Nanobody variants against a Selenomonadaceae sensor histidine kinase

The target, a sensor histidine kinase from Selenomonadaceae (possibly a single domain of it): DEEEVVYRVVQEGITNANRHGHAERQTITITVEQGKIYLLLYDDGEGAPVDAHGRVKEGFGLKHMKVRVGLLHGSVDYESGQAIGTRGFSLNVIIPERKDAEDFERKDR

The starting nanobody, numbered sequentially along its chain: QVQLQESGGGLVQAGGSLRLSCAVSGIDSSTYVMYWYRQAPGKQRELVAIINVPGQKVYADSAKGRFTISRDNTKNTVYLQMDNLKPEDTAVYYCNASRSGTHYWGQGTQVTVSS

Backbone model:
Amino acid sequence: DEEEVVYRVVQEGITNANRHGHAERQTITITVEQGKIYLLLYDDGEGAPVDAHGRVKEGFGLKHMKVRVGLLHGSVDYESGQAIGTRGFSLNVIIPERKDAEDFERKDR
Amino acid sequence: QVQLQESGGGLVQAGGSLRLSCAVSGIDSSTYVMYWYRQAPGKQRELVAIINVPGQKVYADSAKGRFTISRDNTKNTVYLQMDNLKPEDTAVYYCNASRSGTHYWGQGTQVTVSS
């Protein structure tokens, strides 16, 4: 569900900032507006490595997160400071809330 | 043709203010994450501020409390209000639009803060 995916996005962002980026600071902002959950995570770490074209070399965690967010019809955007010769990693995620996910299972009880 | 054009730079005394503009054409900037970066001579380019699609904002430590990023979607323009300027703010300031691996850069605008 949406809450579980939000939790895993935050976990992945924290893990990347600390384990791989060696960030000194991380900002995590979560807002819910108009039926959507918006996450902005930024850390001042080393950023994710990039290929020769400046595209982030996605690790398994980022790929898995994109799949899970995509199953909820959300979007994932990220940028690495390494693409422009600097530090930092920015992660922007949008997750639509389920409009009405309640089944009538309570009725069936 | 996508174009990001910064303006509003110039020479200002310490303690003064400037407002930078990044006029965007060829794309709808409201669907991109927008950044301000700066680069002083002989230094690495560094982040100043981020404003993402819903309007969430991040500031580098050097900018907090003095700079404000904002967006006017009706003008397809992003702003950086810079108050209480210091000589160390002297740099070329660049805006950047980014979405899903696509990057567009402006040419930069020079800000010079004299003591």

Every structure and every change in binding described here is a model's prediction, not a measurement.

1. What does Y35V do in the nanobody's CDR1? By the model, this candidate is less likely to bind than the starting design. The tyrosine lies against the target's E79 and hydrogen bonds to its S90, whereas valine keeps no lasting contact. It is probably too short to reach either, and it has no hydroxyl to offer.

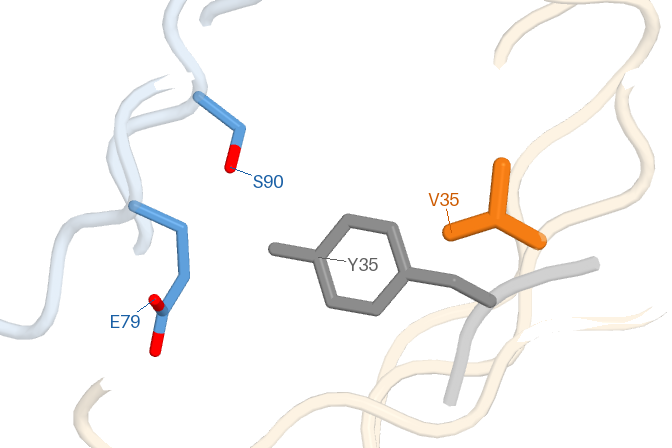
Y35V beside target E79 and S90, with the old side chain in gray, the new one in orange and target residues in blue. Only one of the repeated predictions is pictured each time, with dashes for its possible hydrogen bonds; the text goes by what most predictions agree on, which may be fewer bonds.

2. How does M34L, one position earlier, fare? The predicted chance of binding stays about the same. Neither methionine nor leucine holds a contact with the target, so this exchange of similar hydrophobic side chains seems to leave the binding surface alone. The starting sequence remains the working design.

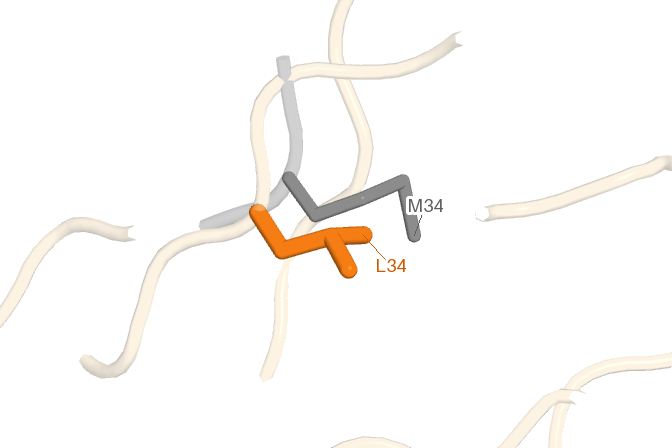
M34L, with no target residue near enough to be drawn.

3. What comes of V33S+P54L? The model rates the pair less likely to bind. In the working design, V33 in CDR1 rests against the target's N92, and P54 in CDR2 against its Y38. The candidate cannot be placed on the target with confidence, so its contacts are unknown and the loss cannot be assigned to either replacement.

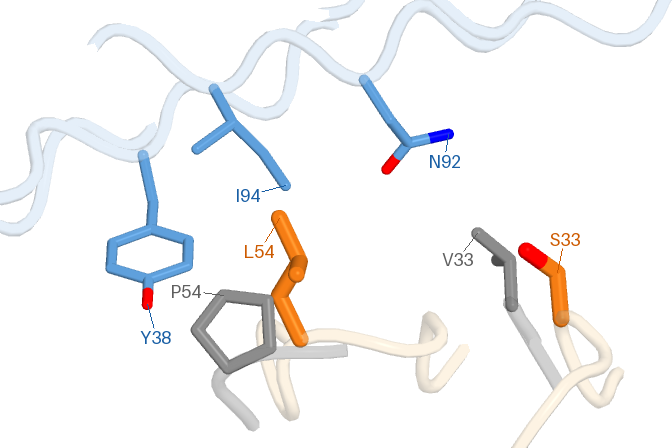
V33S+P54L near target Y38, N92 and I94.

4. And I50R+S98I? Binding becomes much less likely in the prediction. I50 in CDR2 had met the target's Y42, and S98 in CDR3 its E79, but no reliable arrangement emerges for the candidate. A charged arginine may suit the aromatic neighbor poorly, as may a nonpolar isoleucine the acidic one, though their effects cannot be separated.

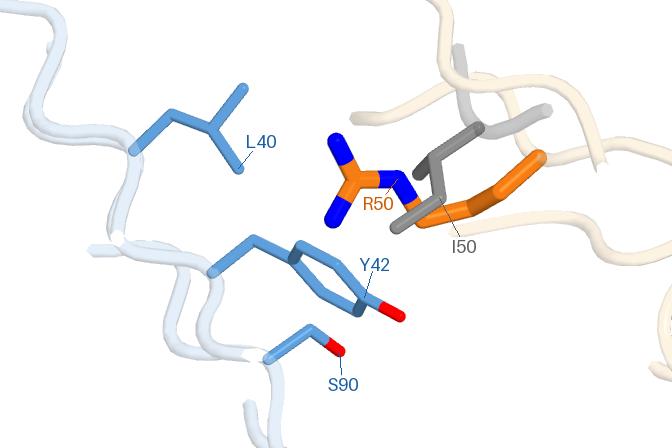
I50R near target L40, Y42 and S90.

5. What happens with P54G in CDR2? This candidate is more likely to bind, by the model, and becomes the working design. Glycine gives up most of proline's contact with the target's Y38. However, the nanobody's V53 now reaches target I94, and its Q56 gains a hydrogen bond to the backbone of target T29. Removing the rigid proline may let the loop settle more comfortably.

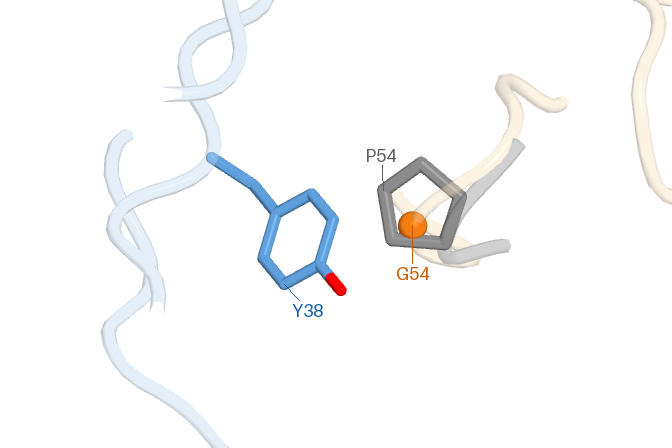
P54G beside target Y38.

6. Where does Q56L, in the same loop, lead? The model finds it more likely to bind, and the replacement is carried forward. Glutamine hydrogen bonded to the target's T31 and to the backbones of T29 and Y38. Leucine forfeits those bonds but still lies against these residues and target L40, and extends the contact to I30 and L39. The nanobody's I50 also gains contact with L40. Nonpolar coverage appears to suit these strands better than glutamine's polar bonds.

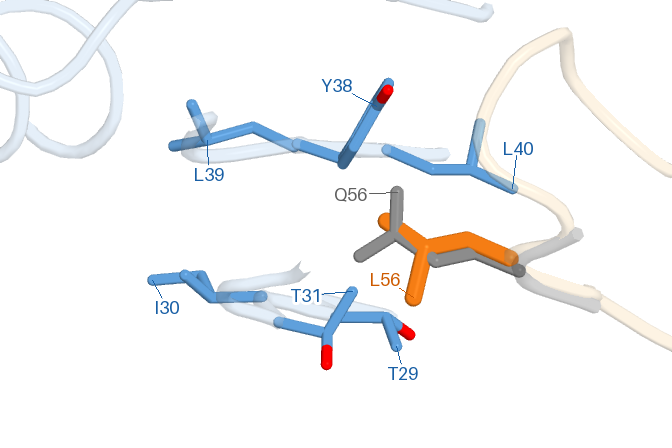
Q56L among target T29, I30, T31, Y38, L39 and L40.

7. What is the effect of V33L? The candidate is predicted to be less likely to bind than the working design. Leucine touches the target's N92, just as valine does, so the contacts do not explain the drop. The longer side chain may simply fit this spot less well.

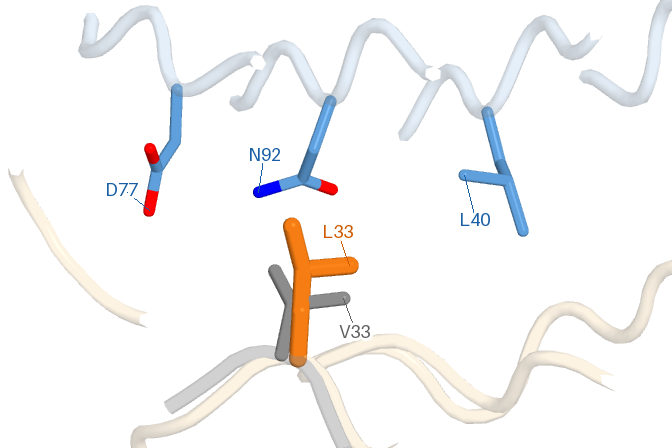
V33L near target L40, D77 and N92.

8. How does the model treat I50V? It judges binding much less likely. Isoleucine spans the target's L40 and Y42, while valine, one carbon smaller, meets only L40. The hydrogen bond from the nanobody's N52 to target N92 disappears too. That extra carbon seems to fill a hydrophobic space and help hold CDR2 in position.

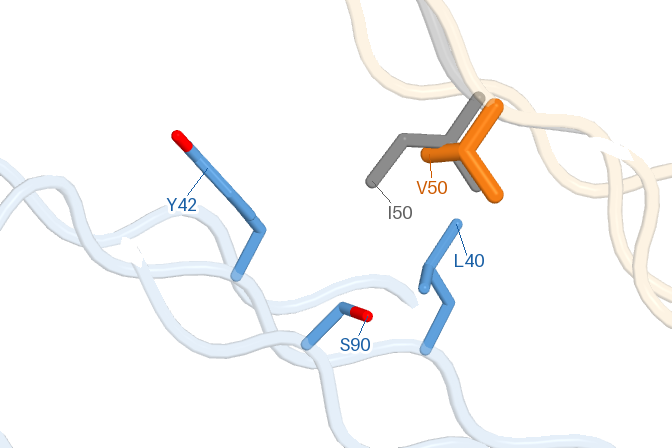
I50V near target L40, Y42 and S90.

9. What follows from N52D in CDR2? The modelled candidate is less likely to bind. Asparagine hydrogen bonds to the target's N92 and the backbone of L39, and leans on L40, whereas aspartate only grazes them. Although similar in shape, aspartate cannot donate a side-chain hydrogen bond and brings a charge next to a hydrophobic patch, which plausibly accounts for the loss.

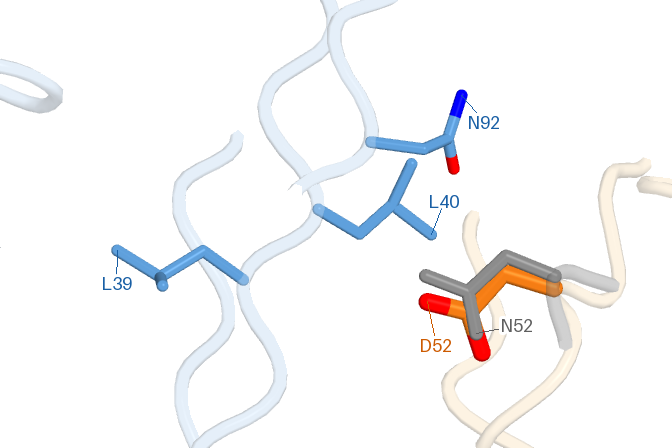
N52D beside target L39, L40 and N92.

10. What about Y35M? By the model, it is much less likely to bind. Tyrosine contacts the target's E79 and hydrogen bonds to S90, while the methionine candidate yields no trustworthy complex to inspect. Since valine also loses ground here, a hydrophobic side chain alone seems insufficient, and the ring, its hydroxyl or both probably matter.

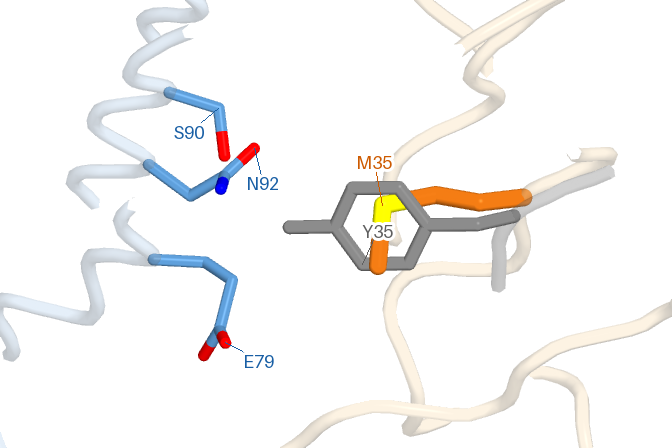
Y35M near target E79, S90 and N92.

11. How does V58R in CDR2 turn out? The prediction makes it much less likely to bind. Valine nestles among the target's T27, L40 and Y42. Arginine adds a hydrogen bond to T27 and keeps Y42 but leaves L40. The nanobody's N52 draws closer to target N92, yet its L56 loses target I30 and its D61 fits less closely against target R25. One new bond apparently cannot repay the disturbance of this snug patch.

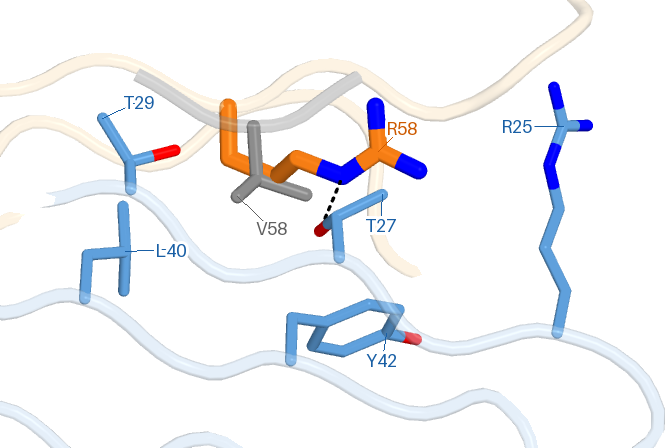
V58R among target R25, T27, T29, L40 and Y42.

12. What does V33Y bring? The model sees a candidate much less likely to bind. Tyrosine keeps valine's contact with the target's N92 and also reaches D77. Meanwhile, the nanobody's I50 parts from target L40, and its S98 loses a hydrogen bond to target E79. Together with the leucine result, this suggests that extra bulk at position 33 unsettles the surrounding interface.

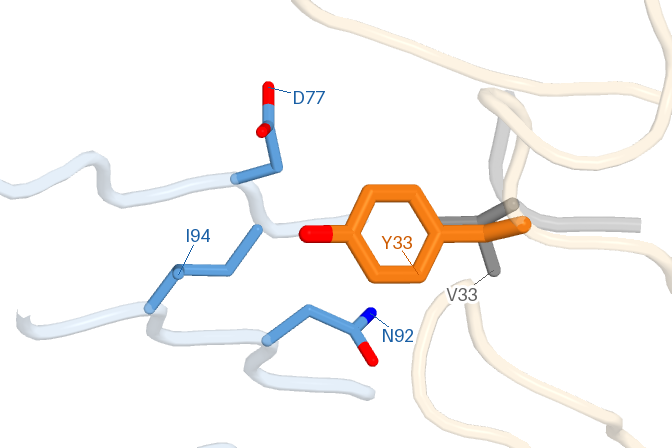
V33Y near target D77, N92 and I94.

13. How do the replacements V33T+G54V do together? They leave the nanobody less likely to bind, according to the model. Threonine hydrogen bonds to the target's N92, and V54 makes the contact with target Y38 that glycine nearly lacked. But the nanobody's I50, V53 and S98 lose their links to target L40, I94 and E79, respectively. These losses may outweigh the local gains, and either replacement could be responsible.

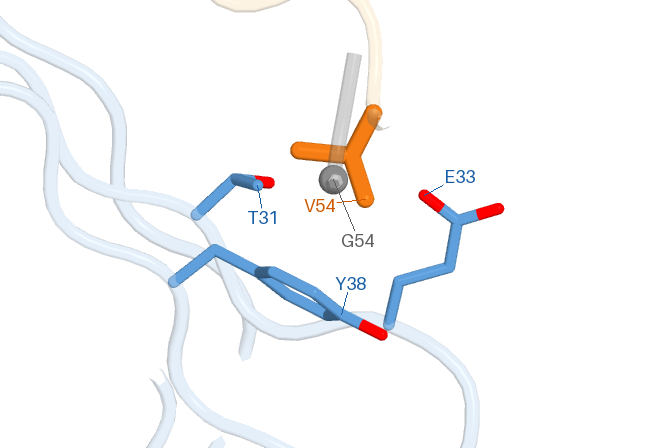
G54V near target T31, E33 and Y38.

14. What is the outcome of G54V+H103N? This pair is computed to be less likely to bind. V54 meets the target's E33 and Y38, while the nanobody's V53 again leaves target I94. In CDR3, H103 had lain against target E79 and hydrogen bonded to it, but asparagine hardly reaches it. Changes in either loop could explain the decline.

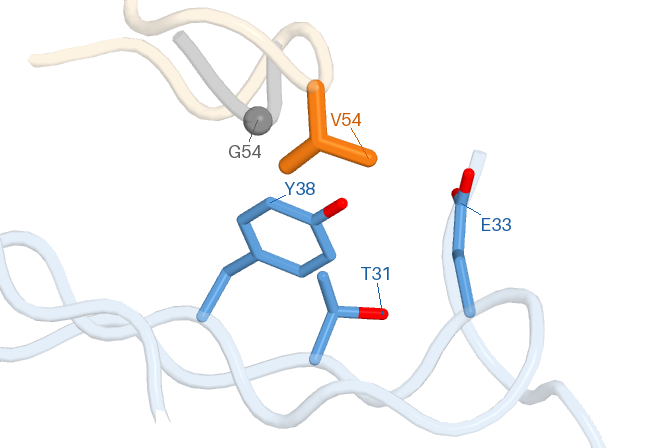
G54V beside target T31, E33 and Y38.

15. And V53S+G54V? By the model, the candidate is more likely to bind, and it becomes the working design. V54 rests on the target's Y38, S53 gives up valine's contact with target I94, and the nanobody's S98 loses its bond to target E79. The contacts alone do not explain the gain. Both earlier G54V candidates kept V53, so a smaller, polar neighbor may help the loop accommodate V54, but neither replacement is tested alone.

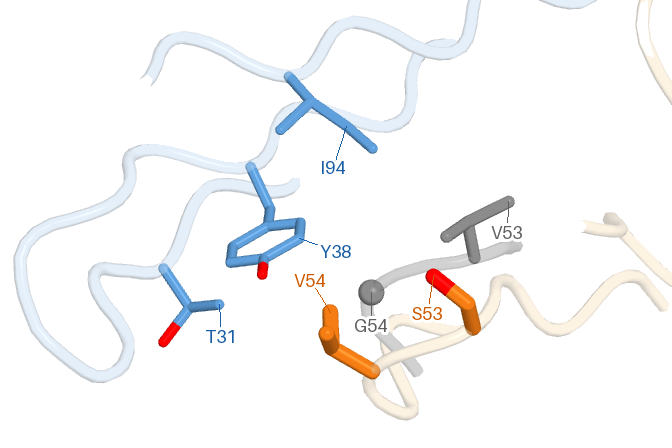
V53S+G54V near target T31, Y38 and I94.

16. What does H103N do by itself? The modelled likelihood of binding is essentially unchanged, and the working design keeps histidine. Asparagine preserves the hydrogen bond to the target's E79, though not the ring's broader contact. The nanobody's S98 regains its bond to E79, and its N52 and V54 pick up target L40 and T31. In this setting, either hydrogen bond donor seems adequate at position 103.

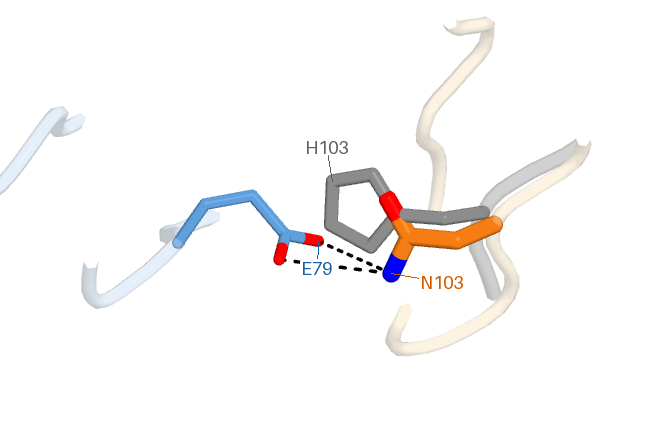
H103N beside target E79.

17. How does Y35V fare in the current working design? It is once more less likely to bind, by the model. Tyrosine now both touches and hydrogen bonds to the target's S90, and valine holds no stable contact. New links from the nanobody's N52 to target L40 and from its S98 to target E79 do not appear to compensate. The preference for tyrosine survives the changes in CDR2.

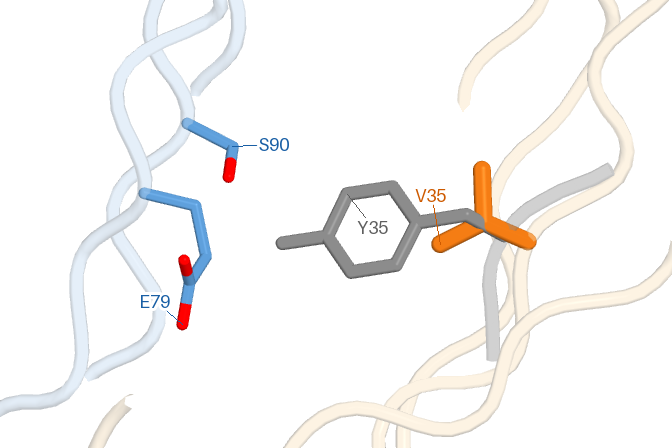
Y35V near target E79 and S90.

18. What results from L56I+S100R? The model considers this candidate much less likely to bind. Isoleucine, which branches nearer the backbone than leucine, loses the target's I30 and L39. In CDR3, S100 had a backbone hydrogen bond to target D77, but arginine only brushes that residue despite its opposite charge. The nanobody's Y35 also sits less closely against target S90. Either replacement, or both, may cause the drop.

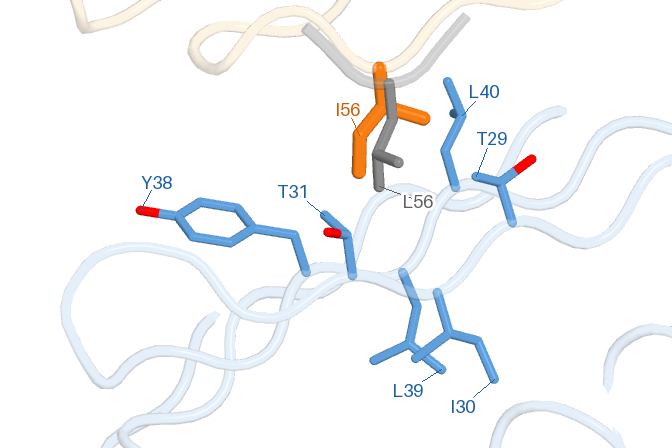
L56I among target T29, I30, T31, Y38, L39 and L40.

The best design overall is candidate 15, which differs from the start by V53S+P54V+Q56L. By the model it is much more likely to bind than the starting nanobody, and its interface is predicted with confidence.

Its sequence: QVQLQESGGGLVQAGGSLRLSCAVSGIDSSTYVMYWYRQAPGKQRELVAIINSVGLKVYADSAKGRFTISRDNTKNTVYLQMDNLKPEDTAVYYCNASRSGTHYWGQGTQVTVSS

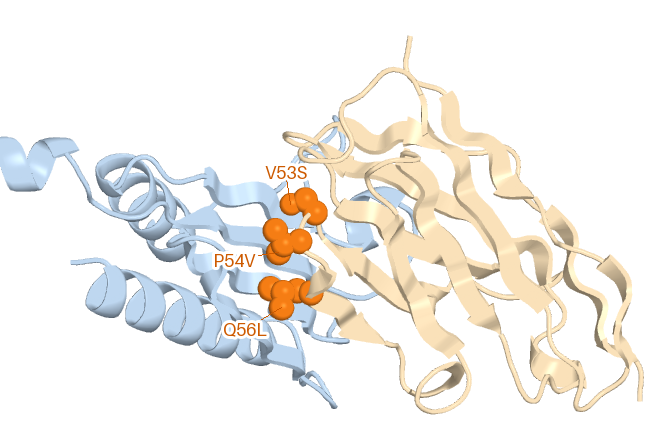
The whole final complex, with the target in pale blue, the nanobody in pale orange and side chains that differ from the start as orange spheres.

What does this target want from a binder? The predictions favor well-fitted hydrophobic side chains over the target's strands around Y38, L40 and Y42: isoleucine at nanobody position 50, leucine at 56 and valine at 58. Valine at 54 is favored in combination with serine at 53. Beside this patch, they favor a compact valine at 33 and asparagine at 52 facing target N92, tyrosine at 35 bonding to target S90, and a hydrogen bond donor, histidine or asparagine, at 103 facing target E79.

Other predicted contacts are never tested separately. The nanobody's L47 meets target Y42, Y37 and W105 meet target I84, and D61 forms a salt bridge with target R25. Q44 and R45 hydrogen bond to the target loop at G85 and T86, and the backbone of S100 to target D77.

The predictions argue against enlarging position 33, shortening 50, giving up the tyrosine at 35, or placing aspartate at 52 or arginine at 58. They also caution against prizing a new hydrogen bond when it costs the close fit of the residues around it.